The starting design was a 118-residue nanobody modelled against the damage-inducible protein DinB from Chitinophagaceae, where it sat across a helical surface and an adjoining loop.

Target sequence: MKLAQSFATELEYEAAITVKFLERIPMDRFDWTPHEKSMSLGRLANHIGELAGWIPVTLNSDELDFDQFKYTRWDYRDNASLIEAFKASIQNAIQLLLETSNEAFMDLWTLRRGEHITFTLPKAAVIRNNCLNHLYHHRAQLSVYLRLLDIPVPGAYGPSADEKRAG

Starting nanobody: EVQLVESGGGLVQPGRSLTLSCAASGFTIGRLTMGWYRQAPGKQRELVAAIIVQFTQYADSVKGRFTISRDNAKNSIYLQMNSLRPEDTALYYCAANTNISGRRVFYWGQGTQVTVSS

Predicted complex (target, then binder):
Amino acid sequence: MKLAQSFATELEYEAAITVKFLERIPMDRFDWTPHEKSMSLGRLANHIGELAGWIPVTLNSDELDFDQFKYTRWDYRDNASLIEAFKASIQNAIQLLLETSNEAFMDLWTLRRGEHITFTLPKAAVIRNNCLNHLYHHRAQLSVYLRLLDIPVPGAYGPSADEKRAG
Amino acid sequence: EVQLVESGGGLVQPGRSLTLSCAASGFTIGRLTMGWYRQAPGKQRELVAAIIVQFTQYADSVKGRFTISRDNAKNSIYLQMNSLRPEDTALYYCAANTNISGRRVFYWGQGTQVTVSS
């Protein structure tokens, strides 16, 4: 089994679905939130766009130490720019995945805060959890945000209520 | 073939600012770890700043004074150096690295000289 091809094919398919959701975001509602403890629409949209970045972070290092590294969030305020950045991030990730051997996917990767180790896992597991599963989780949240804002929701793994017509 | 070309070095007085640039060709930098390193005469090359995707890291000696940034459209990274000190005098190198089949590979520029003198 080639993990590289499996991940790349999955990511390509899921990115196309994700673009359909990102296209629908009303950016004039960037600061809208369904609850005070929830991310704003704009923050959620940008967070979704950032997740493929975990692939080069994981594959091009042996660890990430939050005591040594600072994170700078995306802050795209229009759909075209966000989607362009997302697509570029996806293409960079796919290219790197296809260059990676099965053995390299099994190398251990560590997330730490100084001497405190949060986890050590095979790179394949980190990519599964921190990129792919994370993307699907937040994309599902975005579908609920769109519904609450009365915006037609695209289908993901089948048609949505907005894609079935009486006539 | 990867090529990294630094520019922006020069002679400056202490307390002043300087911006270094590094233009990359042959690779798309957005998926690589990029960094600035420096080597003072008689010393080993040391990391100054690194960037991978949206994560940045700085040597303790430059935190709060230097800022690394990346412009994917120009395929370039930058180092903004503020509040320069004589001990920042060094040859500054741009570097890229990646893991290829589990092996870390580094690519280096030729370097640009920064001299801070009173």

Every structure here was a computed model of target and binder, and every binding outcome was a prediction from those models, not a measurement. Numbering runs sequentially along each chain and follows no antibody scheme.

In CDR2, the binder's Q54 and T56 paired backbone to backbone with target loop residues T72 and K70. Between them, F55 lay among the target's V57, L64, F66, F69 and Y71, while binder I52 and V53 rested on the helix carrying V57. From CDR1, R31 formed a salt bridge with target E99. In CDR3, T98 and N99 hydrogen-bonded to target N60, and R104 paired with target D62. This nanobody was the first working design, and each mutant was built on and compared with the working design of the time.

I52F likely made the nanobody a far looser binder than the starting design. The isoleucine had rested against target V57, and with phenylalanine the complex could not be modelled reliably. The ring may have been too bulky for the space beside the helix, though there were no dependable new contacts to confirm this. I52 was retained.

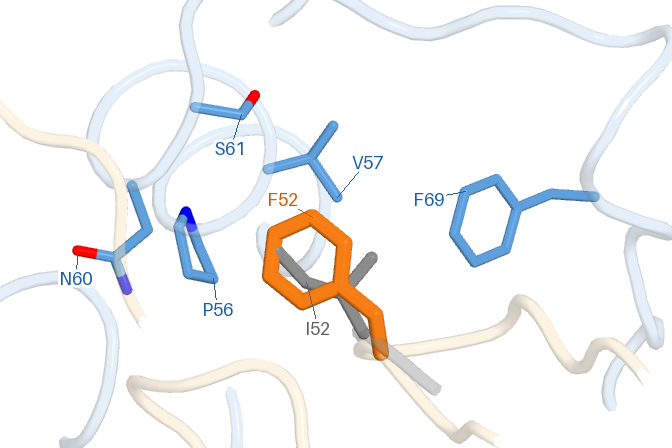
I52F beside target P56, V57 and N60, with the old side chain in gray, the new one in orange and target residues in blue. In every panel, a dashed line is a polar contact in that particular model; the discussion ignores those that don't recur across predictions.

For G102H, predicted binding moved in neither direction. The CDR3 glycine had only grazed target A104 and D107. Histidine hydrogen-bonded to D107, and binder I100 gained contact with target L96 and E99. These additions at the rim may have been offset by the cost of fixing a flexible loop in place. The replacement was not kept.

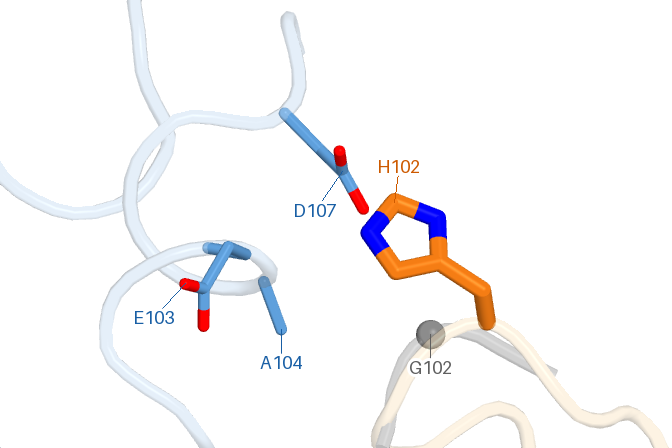
G102H near target E103, A104 and D107.

With T56N, binding would probably have been compromised. The threonine had bonded to target K70 through its backbone, and the mutant had no reliable placement on the target. Asparagine has the same backbone groups, so the contacts did not explain the loss, although it may have favored a local shape less suited to pairing. T56 stayed.

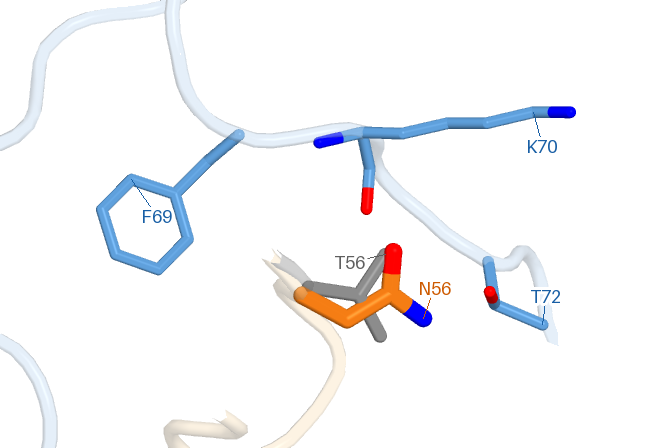
T56N alongside target F69, K70 and T72.

What R31T did, in the prediction, was boost binding. Threonine gave up the arginine's salt bridge to target E99 and its contact with Q95, but kept the backbone hydrogen bond to target N60 and lay against P56 and N92. A compact side chain may have fitted these helices at less cost than a long, flexible one, and exposed salt bridges often contribute little. R31T entered the working design.

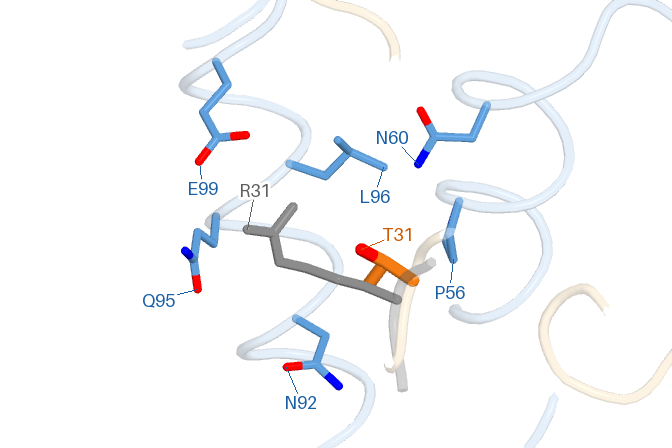
R31T among target P56, N60, N92, Q95 and E99.

Together, F55Y and Y58R likely made a looser binder than the working design. Tyrosine kept most of the phenylalanine's neighbors but lost target W54, and arginine found no lasting partner where Y58 had brushed target Q68. Binder T31 also lost target P56, and binder Q54 its hydrogen bond to target W74. A hydroxyl in a nonpolar pocket was a plausible cause, but the replacements were not separated, and both were dropped.

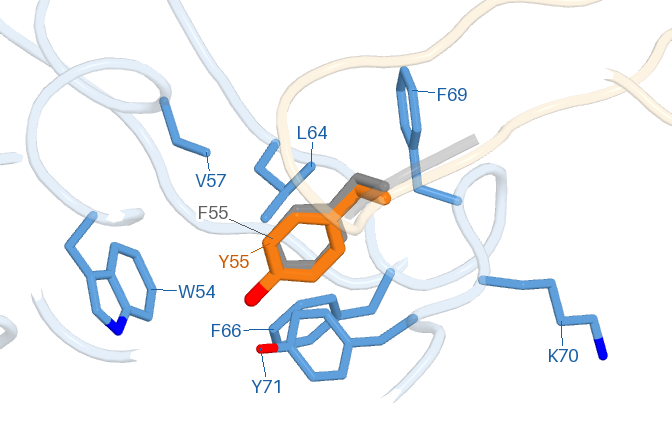
F55Y among target W54, V57, L64, F66, F69 and Y71.

For F55V with N99T, the direction of predicted binding was steeply downward. Binder F55 had filled the target's hydrophobic pocket and binder N99 had made a backbone hydrogen bond to target N60, whereas the mutant gave no trustworthy complex. Valine would probably have left much of the pocket empty, though the share of each replacement was unknown. Neither was kept.

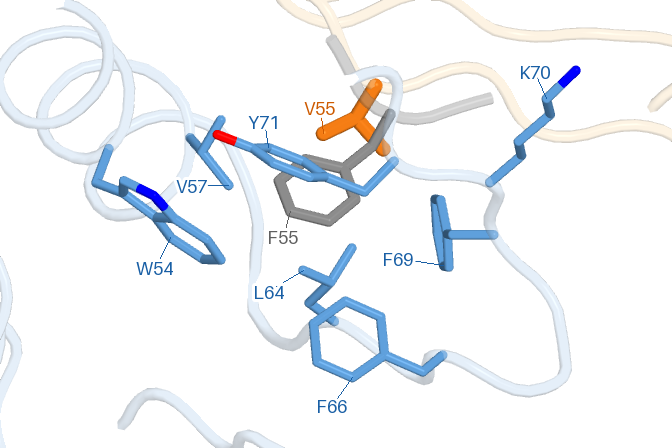
F55V with target V57, L64, F66, F69 and Y71.

Had G102Y been adopted, binding would probably have suffered. Tyrosine leaned on target A104, which glycine had hardly reached, so the contacts alone did not account for the decline. Unlike histidine, it made no hydrogen bond to target D107 and perhaps had less to offset the loss of glycine's flexibility. G102 remained.

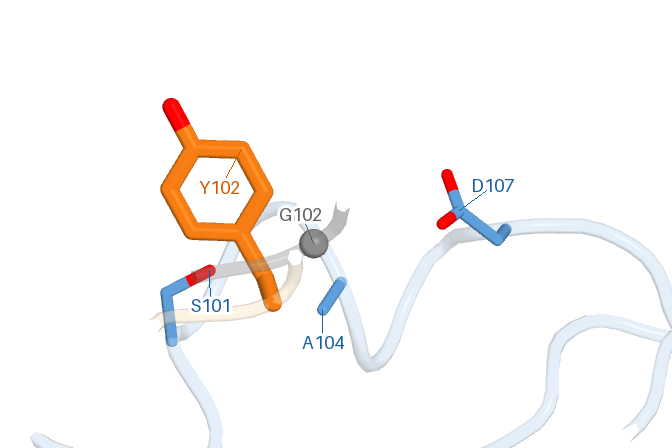
G102Y near target S101, A104 and D107.

The computed effect of N99I was to strengthen binding. In place of the asparagine's backbone hydrogen bond to target N60, isoleucine lay along N60, S61 and D62. Binder T98 also settled against N60, while binder Q54 lost its hydrogen bond to target W74. Covering this stretch with a branched nonpolar side chain appeared to be worth more than the lost bonds. N99I was carried forward with R31T.

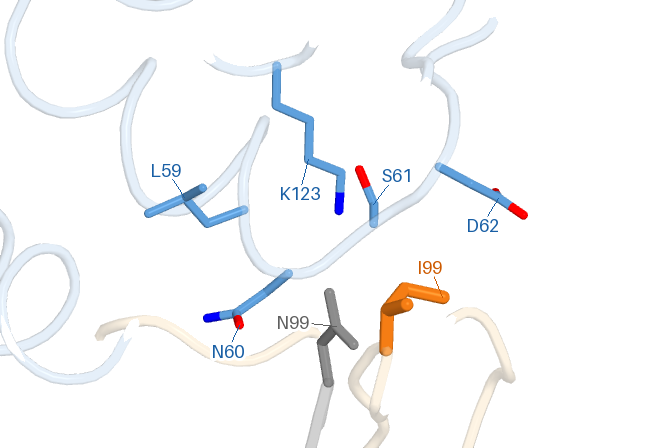
N99I beside target N60, S61 and D62, with the old binder superimposed on the new pose.

F55M likely loosened the binder relative to the working design. Methionine still reached target L64, F69 and Y71 but no longer V57 or F66, and the return of the hydrogen bond from binder Q54 to target W74 did not compensate. The pocket seemed to need the breadth of a ring as well as hydrophobicity. F55 was retained.

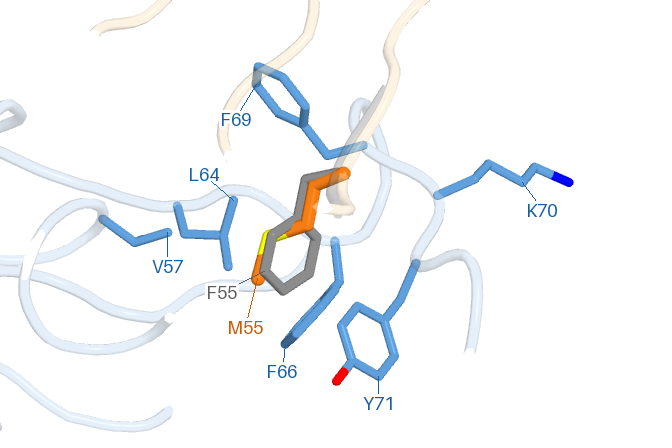
F55M among target V57, L64, F66, F69 and Y71.

For V53S with T98R, predicted binding went upward. Valine had touched target G53, P56 and V57, whereas serine stayed on G53 and hydrogen-bonded to its backbone. Arginine exchanged the threonine's contacts with target N60 for a salt bridge to target E99. Binder I52 gained target P56, and binder Q54 gained contact with target E50 and a hydrogen bond to W74. Meanwhile binder T31 lost target P56, and binder R104 its salt bridge to target D62. Either new polar interaction could have contributed, and both replacements joined the working design.

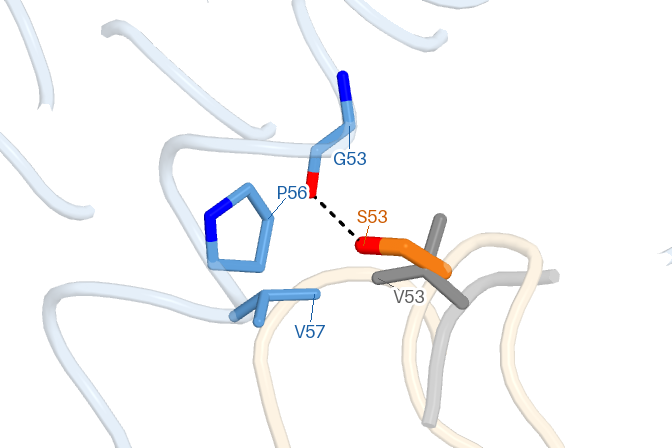
V53S against target G53, P56 and V57.

With Q54Y, binding would probably have been impaired. Tyrosine preserved the packing against target E50, Y71 and W74 and the backbone pairing with T72. It lost the glutamine's side-chain hydrogen bonds to W74 and the T72 backbone, which suggested that an amide served this site better than a ring. Q54 stayed.

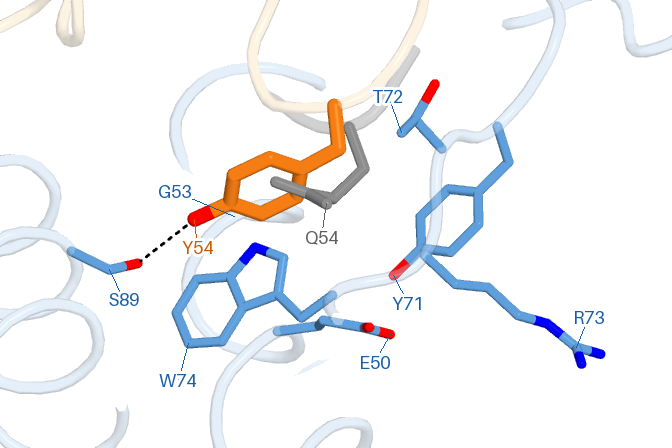
Q54Y among target E50, Y71, T72 and W74.

What S53N did was reduce predicted binding. Like serine, asparagine touched target G53 and hydrogen-bonded to its backbone, so the contacts offered no explanation. The larger polar group may have been harder to accommodate so close to the helix. Serine was kept.

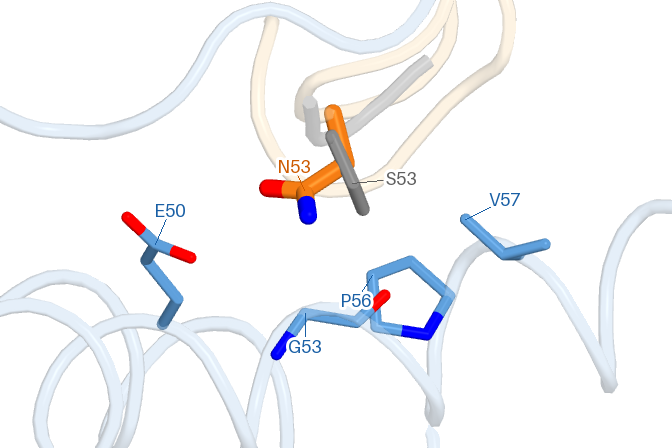
S53N near target E50, G53, P56 and V57.

T56K likely made the binder neither tighter nor looser. Lysine maintained the backbone hydrogen bond with target K70, as might be expected where the main chain does the work. Given the earlier asparagine result, the position seemed to tolerate some side chains but not all, perhaps according to their preference for an extended backbone. The working design kept T56.

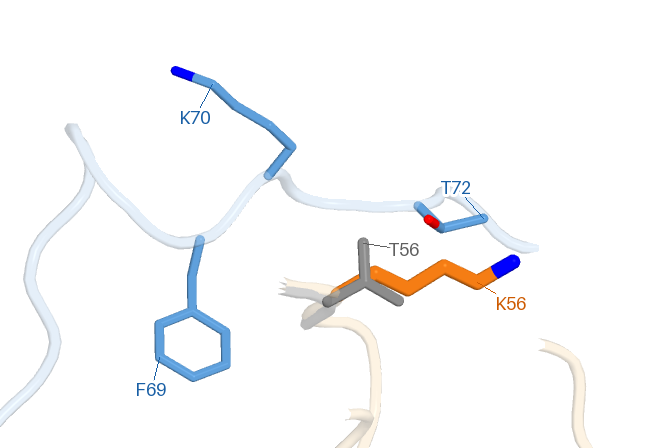
T56K alongside target F69, K70 and T72.

For I52H, predicted binding fell sharply. Histidine kept the isoleucine's contacts with target P56 and V57, hydrogen-bonded to their backbones and also reached N60. Despite the added contacts, a polar ring here probably cost more in crowding and lost hydration than it returned. Crowding would also fit the phenylalanine result. The mutant was set aside.

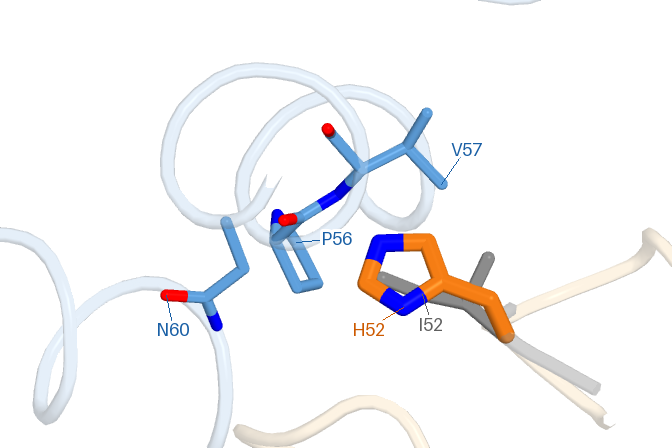
I52H against target P56, V57 and N60.

If I52Y and R98H had been adopted, binding would probably have been severely compromised. Binder I52 had rested on target P56 and V57, and R98 had paired with target E99, but no dependable arrangement emerged for the mutant. The result matched those of the other rings at position 52, although losing the salt bridge could also have mattered. Neither replacement was kept.

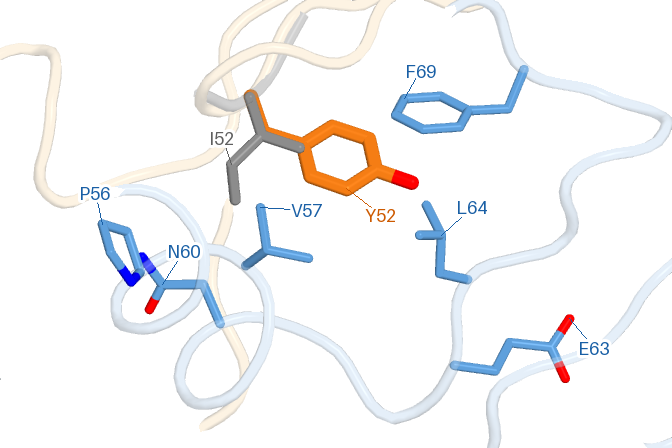
I52Y with target P56, V57, N60 and L64.

The modelled effect of L32Y was to boost binding. Both leucine and tyrosine only skimmed target N60, and the contact changes lay elsewhere. Binder T31 gained target Q95, and binder I52 gained N60. Binder Q54 formed a hydrogen bond to the backbone of target E50 as its side chain left T72 and W74. Tyrosine may therefore have acted indirectly, by adjusting how the binder's loops sat. L32Y was carried forward.

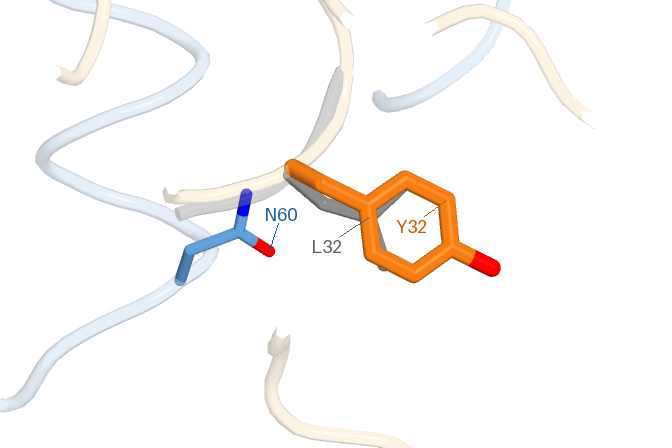
L32Y near target N60.

Q54T likely gave a looser binder than the working design. Threonine retained the backbone pairing with target T72 and still touched Y71, but lost the hydrogen bond to Y71 and all contact with target E50. It was presumably too short to reach the glutamine's partners. As with tyrosine, side-chain hydrogen bonds had been lost, and Q54 was retained.

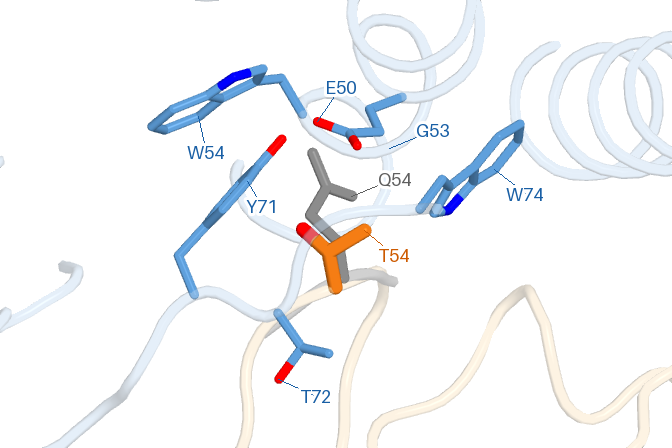
Q54T among target E50, Y71, T72 and W74.

For Y58N, predicted binding showed no clear shift. Asparagine, like tyrosine, made only glancing contact with target Q68, which suggested that this position contributed little to the interface. Binder Q54 regained contact with target W74 without evident benefit. The replacement was not adopted.

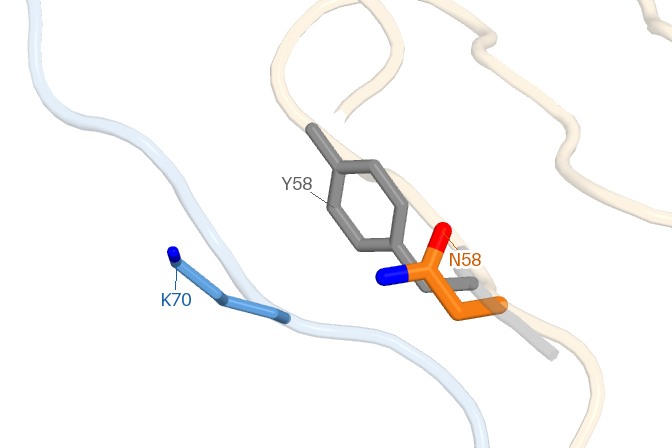
Y58N near target K70.

The best design overall carried R31T, L32Y, V53S, T98R and N99I. It was predicted to bind far better than the starting design, and its interface was modelled with confidence.

Final nanobody: EVQLVESGGGLVQPGRSLTLSCAASGFTIGTYTMGWYRQAPGKQRELVAAIISQFTQYADSVKGRFTISRDNAKNSIYLQMNSLRPEDTALYYCAANRIISGRRVFYWGQGTQVTVSS

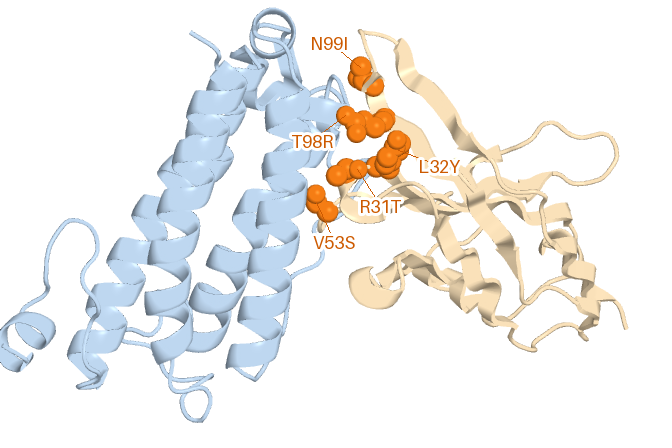
The whole final complex, with the target in pale blue, the binder in pale orange and the side chains that differ from the start as orange spheres.

Taken together, the predictions favored a binder anchored by CDR2. They preferred phenylalanine at 55, in the pocket of target W54, V57, L64, F66, F69 and Y71, and aliphatic isoleucine at 52 against target P56 and V57. At 54 they preferred glutamine, long and polar enough to hydrogen-bond near target E50 and Y71, with the backbones of binder 54 and 56 paired to the target loop.

Around that core, the predictions favored compact threonine at binder position 31, tyrosine at 32 in an apparently supporting role, and nonpolar isoleucine at 99 over target N60 and S61. A small hydrogen-bonding serine at 53 and an arginine at 98 reaching target E99 were favored as a pair. Lysine at binder position 56, asparagine at 58 and histidine at 102 were tolerated without gain. The predictions argued most strongly against rings at 52, and also against replacing Q54 or F55, asparagine at 53 or 56, and tyrosine at 102.